Student: The target is a HEPN domain-containing protein from unclassified Euryarchaeota: MARRKSSLAASEEWFRKARRNLRVANANLDAGFVDVAAFYAQQAAEFALKALQIHRTGQFGRIHDLTRLSRELSAPPRILKLAALVTPAYVAARYPDAGGKITRRLAESMMEAARRIVRWVRRQMV

The starting antibody Fv is: VH: EVQLVESGGGLVQPGKSLKLSCEASGFTSSNKGAHWVRQAPGRGLESVAYINPTGNVKKYADAVKGRFTVSRDNAKNLLFLQMNILKSEDTAMYYCARHTDDGEYWGQGTMVTVSS VL: DIQMTQSPSSLPASLGDRVTINCQASQDIGDFVNWYQQKPGKAPKLLIYYDDELADGVPSRFSGSGSGRDSSFTISSLESEDIGSYYCQQDDFSLWTFGPGTKLEIK

Computed backbone of the complex, before any changes:
């Protein structure tokens, strides 16, 4: 309650981090580093969802599962699907023995999913 | 059906004050932000003020800082713009614009003329 | 503050023409540019939000594209009801700022 002004500043800061991660993802995709692009796409989605959590509650939890976080934020089914698409990028990009290869096509899909999640979050924060 | 109606405009002398109101009907707007946007005759659109859903965050154009105050009464679905120390360059049509779950809505505007 | 520029300032065009209006932000605003139509004597109407999303009820002949600092707005085939002024607007968490507008006239 008493932290609404600081919570708004924190919420906007996290959203700006989400946008920065989308730019980093795009630069890495253009350079051919598709697994790095996918990782930053996942991070962008996570940071955006945390920005919304802070916006609504003044705090954020320690949930890193994007599908779970999206459900707690009452995201519609289309956003839940996008969150599910992006979620594996975190593990696959950081742990080579996770078994999944990230193709350029998959990285592009993950980046588009992250972009749509970021747009949805922005619309919720108006 | 969503409807926004601005009121409180008129002819006023420089240095005087006016308070504009924007009344919303057909939706609950308390969970979304709101804007005042003005347009001088024959000119483009200029944002004046923003207020967040709870009213504790307000943003103003540089040209109006210290003179204008935006506020809201969520129980009555009202948005206000208190305009103090009016100048001739504040002459404009003043619109309210509000967000809802369904989209973005604008009123038809209220004219403010600041002239001797 | 984020400044928005817009070109052209005036656009005479014929019915059926493809018309394009360009907008540039003073800094990277990502996808967060909106496009408005304003008919004479009326309030602005949102046509395109977040770069390329069509607002409800807006005809598909209207479209947007771009990202970062550069955005464009296109009417694929100009119709008589499209007369009016068009504004780009940044929606990147700062107070809204609008481009100076483009007056679209049918000749």
């Amino acid at each position: 309650m008493a932290r609404r002004k600081s919570s708004l500043a924190a919420s906007e800061e996290w959203f700006r981090k989400a946008r920065r991660n989308l730019r980093v993802a795009n630069a890495n995709l253009d350079a051919g580093f598709v697994d790095v692009a996918a990782f930053y796409a996942q991070q962008a989605a996570e940071f955006a969802l945390k920005a919304l959590q802070i916006h609504r509650t003044g705090q954020f939890g320690r949930i890193h599962d994007l599908t779970r976080l999206s459900r707690e934020l009452s995201a519609p089914p289309r956003i839940l699907k996008l969150a599910a698409l992006v979620t594996p990028a975190y593990v696959a990009a950081r742990y080579p023995d996770a078994g999944g290869k990230i193709t350029r096509r998959l990285a592009e899909s993950m980046m588009e999913a992250a972009r749509r999640i970021v747009r949805w979050v922005r619309r919720q924060m108006v | 059906e969503v409807q926004l109606v601005e009121s409180g405009g008129g002819l006023v002398q420089p240095g005087k004050s006016l308070k504009l109101s924007c009344e919303a009907s057909g939706f609950t707007s308390s969970n979304k932000g709101a804007h005042w946007v003005r347009q001088a005759p024959g000119r483009g659109l200029e944002s004046v003020a923003y207020i967040n859903p709870t009213g504790n965050v307000k943003k103003y154009a540089d040209a109006v800082k210290g003179r204008f105050t935006v506020s809201r009464d969520n129980a009555k679905n009202l948005l206000f713009l208190q305009m103090n120390i009016l100048k001739s360059e504040d002459t404009a049509m003043y619109y309210c614009a509000r967000h809802t779950d369904d989209g973005e809505y604008w009123g038809q505007g209220t004219m403010v003329t600041v002239s001797s | 503050d984020i400044q928005m520029t817009q070109s052209p300032s005036s656009l005479p065009a014929s019915l059926g023409d493809r018309v394009t209006i360009n907008c540039q932000a003073s800094q990277d605003i990502g996808d967060f540019v909106n496009w408005y139509q304003q008919k004479p004597g009326k309030a602005p109407k949102l046509l395109i939000y977040y770069d390329d999303e069509l607002a409800d009820g807006v005809p598909s002949r209207f479209s947007g594209s771009g990202s970062g600092r550069d955005s464009s707005f296109t009417i694929s085939s100009l119709e008589s009801e499209d007369i009016g002024s068009y504004y780009c607007q940044q929606d990147d968490f700062s107070l809204w700022t609008f481009g100076p507008g483009t007056k679209l006239e049918i000749k």

Where do they meet?

Tutor: On a mostly helical surface of the target, where Arg16, Arg19, Arg20, Arg23, Arg119, Arg122 and Arg123 accompany Glu12 and the nonpolar Leu8, Phe15, Val118, Met125 and Val126. Antibody residues carry H: or L: and are numbered sequentially along each chain; target residues have no prefix. Every structure and outcome here is computed, not measured.

Student: What happens with tyrosine in place of L:Gly30, in CDR-L1?

Tutor: It is predicted to bind worse. The glycine only grazes Arg19, and the mutant has no reliable pose to show what the ring does.

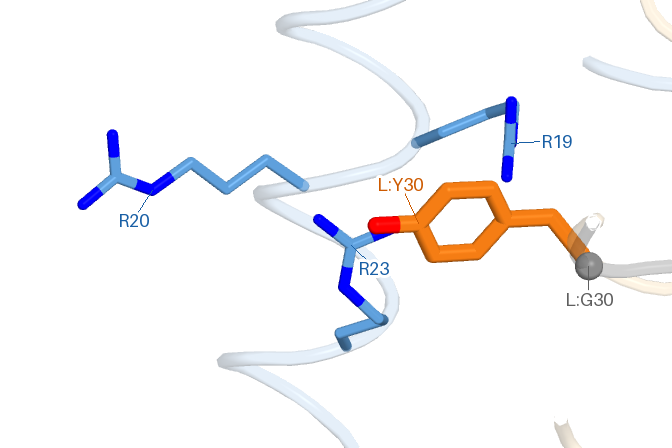
Tyrosine in place of L:Gly30, overlaid on the earlier pose near Arg19, Arg20 and Arg23, with the old residue gray, the new orange and the target blue. Throughout, dashed lines are the polar contacts of just the one model drawn; some don't hold up in repeat predictions, and the text doesn't count them.

Student: And that tyrosine together with tryptophan in place of L:Phe32?

Tutor: The calculation favors the pair, which becomes the running best. L:Tyr30 lies against Arg20 and Arg23 and makes a backbone hydrogen bond to Arg19, while L:Asp28 loses one. L:Trp32 keeps phenylalanine's contacts with Phe15, Arg19, Arg119 and Arg122 and adds Val118. Broad rings suit arginine's flat, charged end, and the larger indole may anchor the loop so tyrosine can contribute.

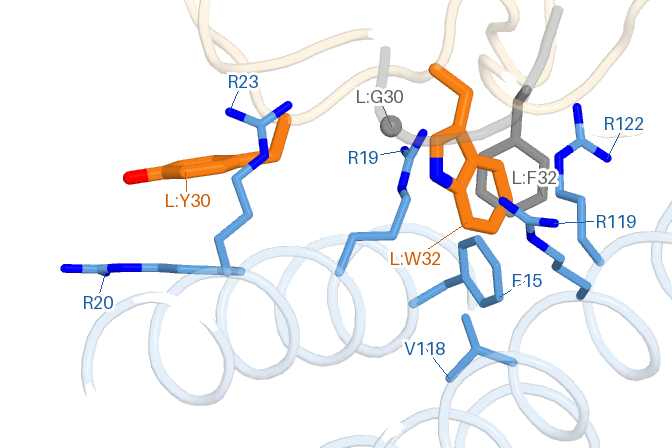
Tyrosine in place of L:Gly30 and tryptophan in place of L:Phe32, with Phe15, Arg19, Arg20, Arg23, Val118, Arg119 and Arg122.

Student: Next, serine in place of H:Asn56, in CDR-H2, and phenylalanine in place of L:Trp32?

Tutor: This mutant is predicted to bind far worse. Either residue at H:56 merely brushes the target's N-terminus, whereas the smaller ring loses Val118, Arg119 and Arg122. That points toward the ring, though the serine is not tested separately.

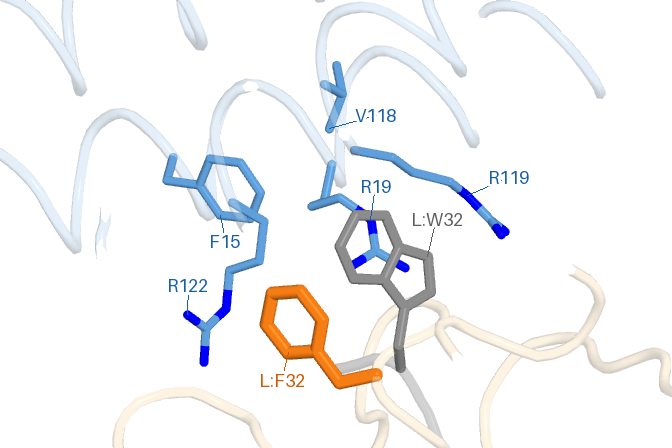
Phenylalanine in place of L:Trp32, with Phe15, Arg19, Val118, Arg119 and Arg122.

Student: What about isoleucine in place of L:Phe93, in CDR-L3?

Tutor: It is strongly disfavored by the calculation. The phenylalanine rests against Glu12, Phe15, Arg122 and Met125, and the mutant cannot be placed with confidence. In these surroundings, a smaller, branched side chain may fill that space poorly.

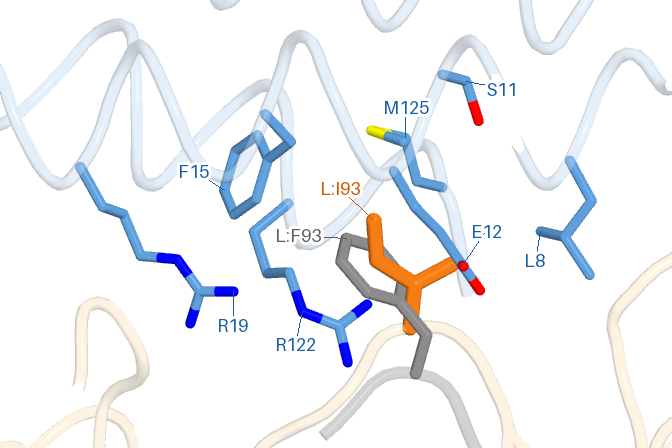
Isoleucine in place of L:Phe93, near Glu12, Phe15, Arg122 and Met125.

Student: Suppose we put asparagine in place of L:Asp31 and tyrosine in place of L:Asp91.

Tutor: Predicted binding falls sharply, and the pose is uncertain. In the running best these aspartates form salt bridges with Arg16 and Arg122, respectively. Neutral side chains cannot do that, but I cannot apportion the loss between them.

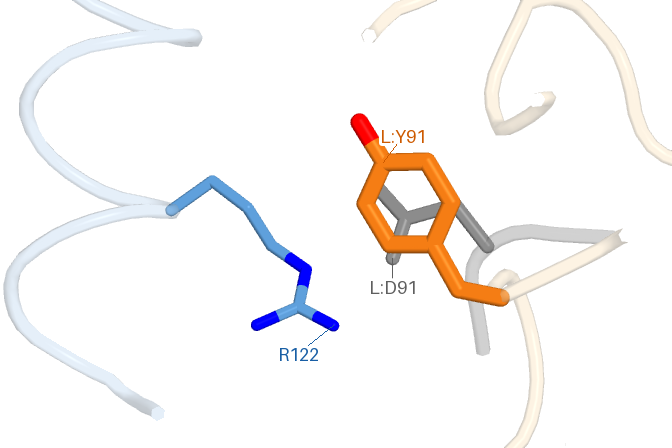
Tyrosine in place of L:Asp91, overlaid on the earlier pose beside Arg122.

Student: How about arginine in place of L:Tyr30, asparagine in place of L:Asp31, phenylalanine in place of L:Tyr50 and leucine in place of L:Phe93?

Tutor: The calculation heavily disfavors them, and no dependable pose emerges. L:Tyr50, in CDR-L2, normally lies along Arg119, Arg122 and Arg123, and phenylalanine keeps its ring. Losing the rings at L:30 and L:93 while adding positive charge near arginines seems the likelier trouble.

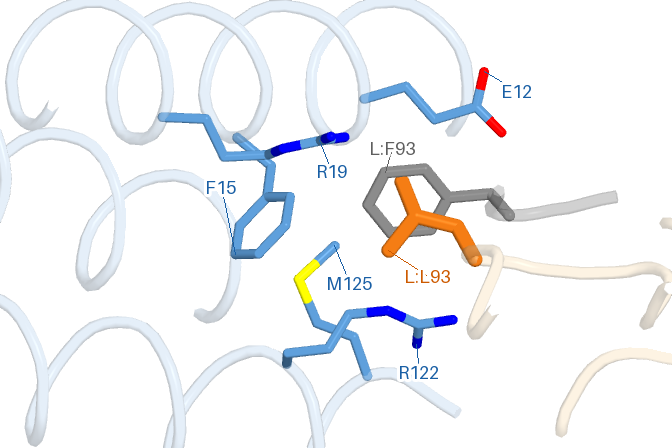
Leucine in place of L:Phe93, near Glu12, Phe15, Arg19, Arg122 and Met125.

Student: And just glutamate in place of L:Asp91?

Tutor: That is predicted to diminish binding greatly. The salt bridge with Arg122 survives, while L:Tyr30 loses its contact with Arg23. The longer acid may shift the fit in this design, but the contacts hardly explain so large a drop.

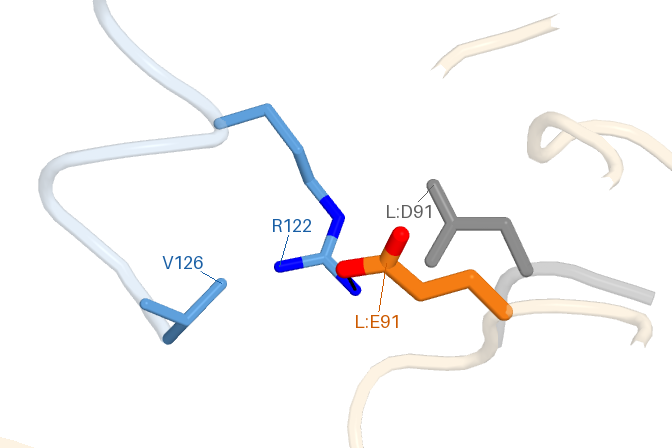
Glutamate in place of L:Asp91, with Arg122 and Val126.

Student: Consider valine in place of L:Tyr30, methionine in place of L:Tyr50, tyrosine in place of L:Glu53 and leucine in place of L:Phe93.

Tutor: The combination is predicted to bind much worse, with no trustworthy pose. It removes rings that cover arginines, along with L:Glu53's salt bridge to Arg119. Any of these losses could contribute.

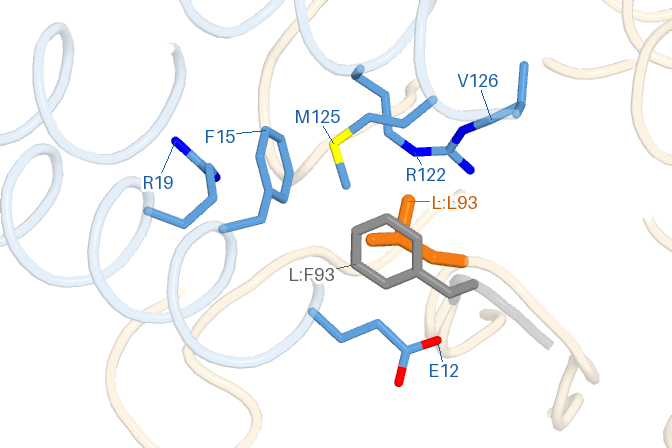
Leucine in place of L:Phe93, near Glu12, Phe15, Arg122, Met125 and Val126.

Student: What of threonine in place of L:Asp52 and tyrosine in place of L:Asp92?

Tutor: Both together are strongly disfavored by the calculation. L:Asp52 pairs with Arg119, and L:Asp92 pairs with Arg16 and makes a backbone hydrogen bond to Arg122. The mutant's pose is unresolved, but losing negative charge against so positive a surface is a plausible cause.

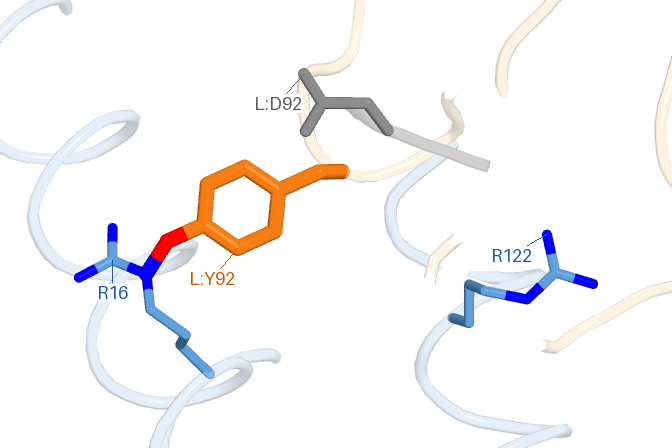
Tyrosine in place of L:Asp92, with Arg16 and Arg122.

Student: Then serine in place of H:Asp102, valine in place of L:Ile29, aspartate in place of L:Tyr30 and leucine in place of L:Asp92?

Tutor: The prediction is for far weaker binding, without a settled pose. H:Asp102, in CDR-H3, has no stable target contact, and L:Ile29 only skims Arg16. Suspicion therefore falls on the lost tyrosine packing and L:Asp92's salt bridge, though neither is isolated.

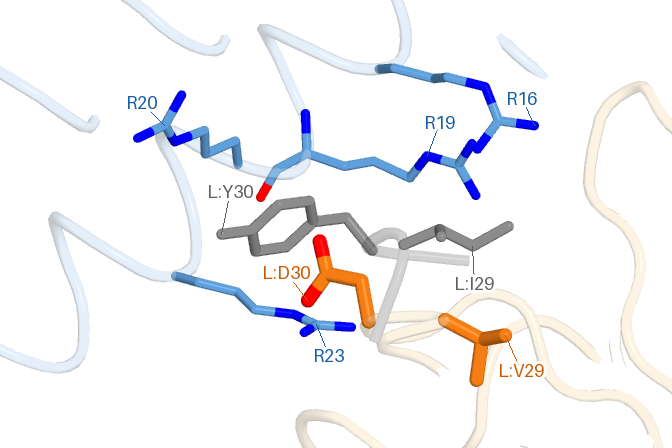
Aspartate in place of L:Tyr30 and valine in place of L:Ile29, overlaid on the earlier pose near Arg16, Arg19, Arg20 and Arg23.

Student: How does valine in place of L:Phe93 fare?

Tutor: It is predicted to diminish binding severely. Its placement is uncertain, but valine is shorter even than isoleucine and probably cannot span the space between Phe15 and Met125.

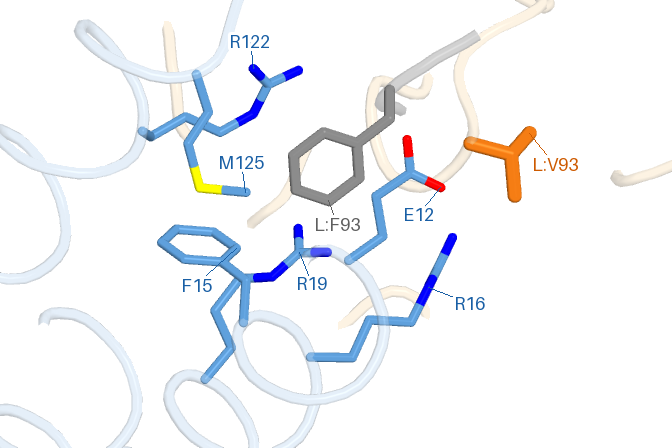
Valine in place of L:Phe93, overlaid on the earlier pose near Glu12, Phe15, Arg122 and Met125.

Student: And aspartate in place of L:Ile29?

Tutor: This replacement is predicted to boost binding and joins the running best. Glancing contact with Arg16 becomes a backbone hydrogen bond. Meanwhile, L:Asp91 gains a salt bridge with Arg19 and L:Asp92 loses its own with Arg16. The added charge may suit the nearby arginines, although the new aspartate forms no salt bridge itself.

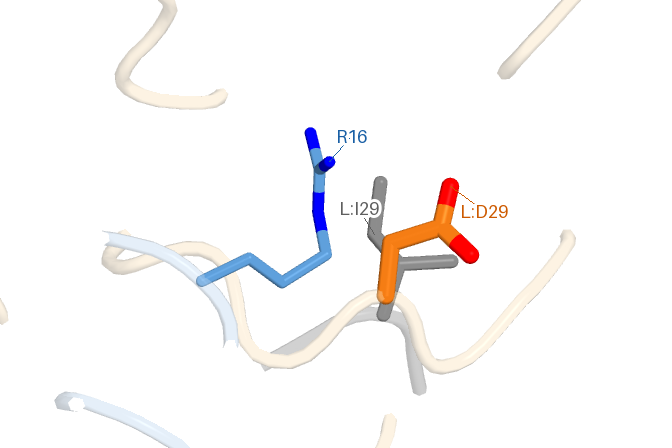
Aspartate in place of L:Ile29, beside Arg16.

Student: What about lysine in place of H:Pro53, glycine in place of L:Tyr30, phenylalanine in place of L:Trp32 and glycine in place of L:Ser94?

Tutor: That mutant is predicted to bind far worse. H:53 and L:94 have little or no target contact before or after. Glycine at L:30 keeps the backbone bond to Arg19 but gives up Arg16, Arg20 and Arg23, and phenylalanine loses Arg119 and Arg122. New polar contacts elsewhere apparently cannot make up for the packing.

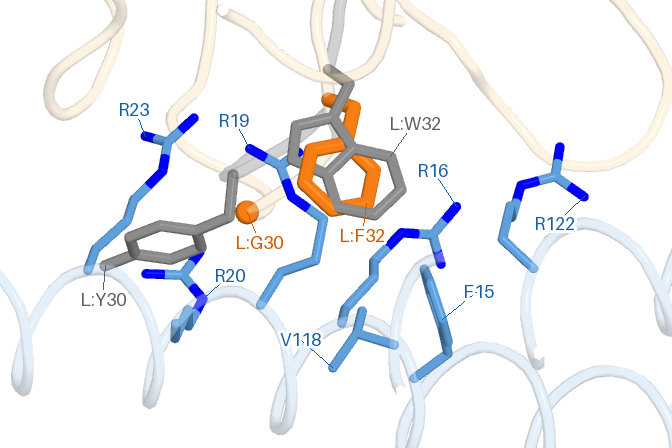
Glycine in place of L:Tyr30 and phenylalanine in place of L:Trp32, with Phe15, Arg16, Arg19, Arg20, Arg23, Val118 and Arg122.

Student: Now asparagine in place of L:Asp31, arginine in place of framework residue L:Tyr49, glutamate in place of L:Asp91 and isoleucine in place of L:Phe93?

Tutor: The set is favored by the calculation and becomes the running best. L:Glu91 keeps the salt bridges with Arg19 and Arg122. L:Ile93 retains Glu12, Arg122 and Met125, trading Phe15 for Val126. Yet L:Asn31 gives up salt bridges with Arg16 and Arg19, and L:Arg49 swaps a hydrogen bond to Arg123 for a nearby like charge, so the contacts do not explain the gain. The glutamate and isoleucine were each disfavored alone in an earlier design, which suggests their effects depend on their neighbors.

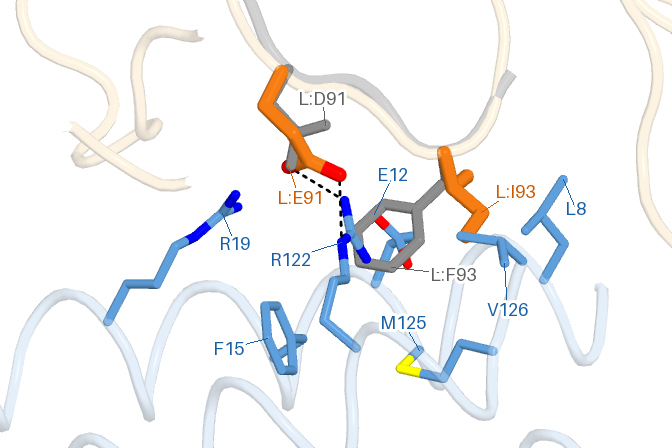
Glutamate in place of L:Asp91 and isoleucine in place of L:Phe93, with Glu12, Phe15, Arg19, Arg122, Met125 and Val126.

Student: What does methionine in place of L:Tyr50 do?

Tutor: The calculation disfavors it. Methionine keeps the backbone hydrogen bond to Arg119 and the packing against Arg119 and Arg122, but misses Arg123, and L:Ile93 loses Val126. Despite new hydrogen bonds elsewhere, a flexible chain seems to cover these arginines less well than a ring.

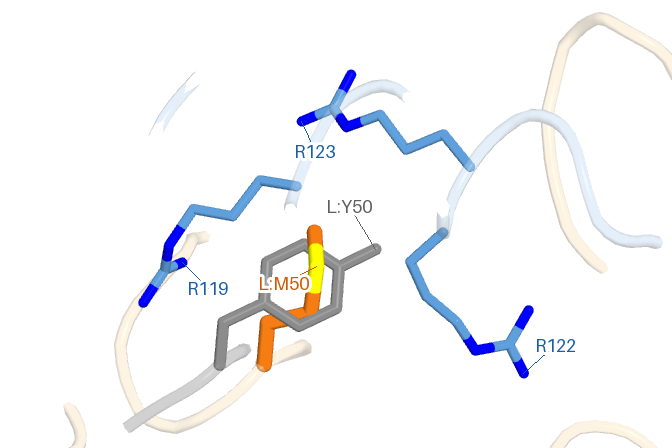
Methionine in place of L:Tyr50, with Arg119, Arg122 and Arg123.

Student: And threonine in place of L:Arg49 with valine in place of L:Ile93?

Tutor: Predicted binding drops steeply. Threonine removes the like charge near Arg123 but makes no lasting contact. Valine touches only Glu12, losing Arg122, Met125 and Val126, which fits the idea that it is too short.

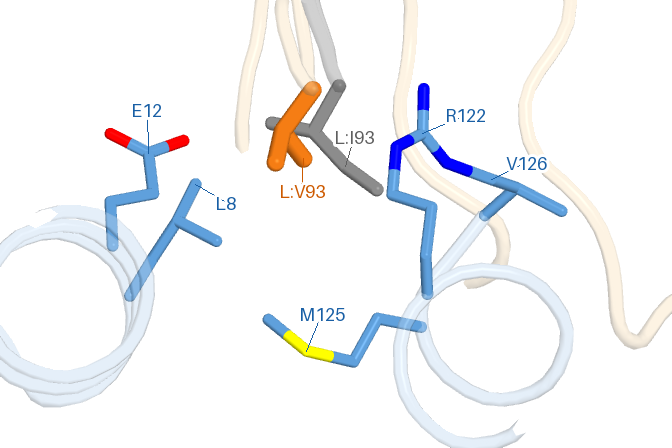
Valine in place of L:Ile93, with Leu8, Glu12, Arg122, Met125 and Val126.

Student: What about glutamine in place of L:Arg49?

Tutor: Predicted binding is essentially unchanged, so the arginine stays. Glutamine makes no steady contact, the like charge disappears, and L:Glu53 gains a salt bridge with Arg123. The arginine thus looks dispensable, which casts further suspicion on valine in the previous mutant.

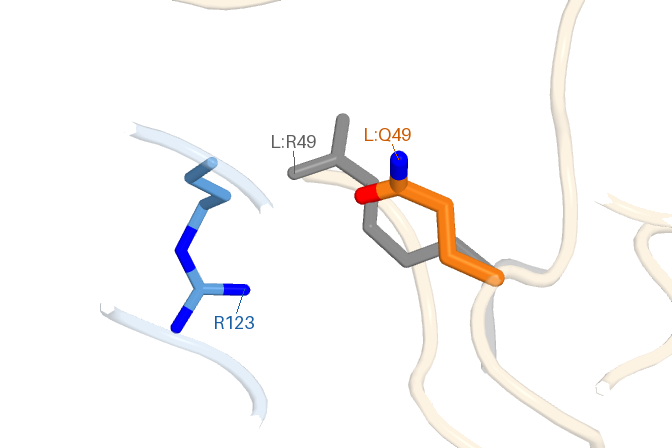
Glutamine in place of L:Arg49, near Arg123.

Student: Which design is best overall?

Tutor: The one carrying L:Asp29, L:Tyr30, L:Asn31, L:Trp32, L:Arg49, L:Glu91 and L:Ile93, with the heavy chain unchanged. It has a confidently modelled interface and is predicted to bind far better than the start: VH: EVQLVESGGGLVQPGKSLKLSCEASGFTSSNKGAHWVRQAPGRGLESVAYINPTGNVKKYADAVKGRFTVSRDNAKNLLFLQMNILKSEDTAMYYCARHTDDGEYWGQGTMVTVSS VL: DIQMTQSPSSLPASLGDRVTINCQASQDDYNWVNWYQQKPGKAPKLLIRYDDELADGVPSRFSGSGSGRDSSFTISSLESEDIGSYYCQQEDISLWTFGPGTKLEIK

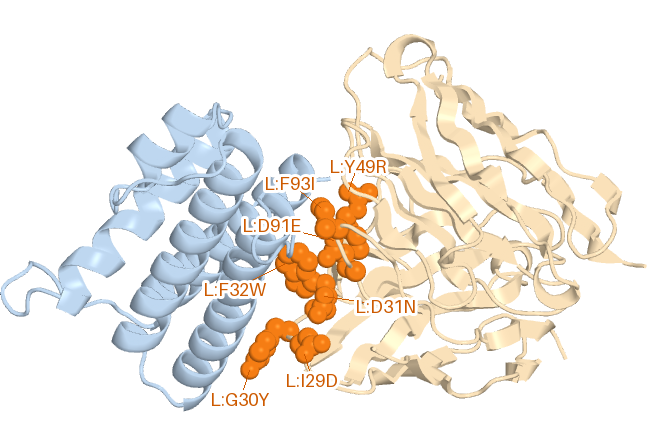
The final complex, with the target pale blue, the binder pale orange and the changed side chains as orange spheres.

Student: So what does this target want from a binder?

Tutor: The predictions favor aromatic rings against its arginines, supported by acids, mostly on the light chain. Tryptophan at L:32 spans Phe15, Val118 and neighboring arginines. Tyrosine at L:30 covers Arg19, Arg20 and Arg23, but is favored only alongside that tryptophan. Tyrosine at L:50 reaches Arg119, Arg122 and Arg123.

Aspartate is favored at L:29, and the best model pairs L:Asp28 with Arg23, L:Asp52 and L:Glu53 with Arg119, and L:Glu91 with Arg19 and Arg122. L:93 needs a hydrophobic side chain that reaches Met125: phenylalanine, or isoleucine with its accompanying replacements. L:49 accepts arginine or glutamine.

The calculations argue against shrinking the rings at L:30, L:32 and L:50, putting valine at L:93, or neutralizing several acids at once. They also caution against assuming that a replacement behaves alike in every design.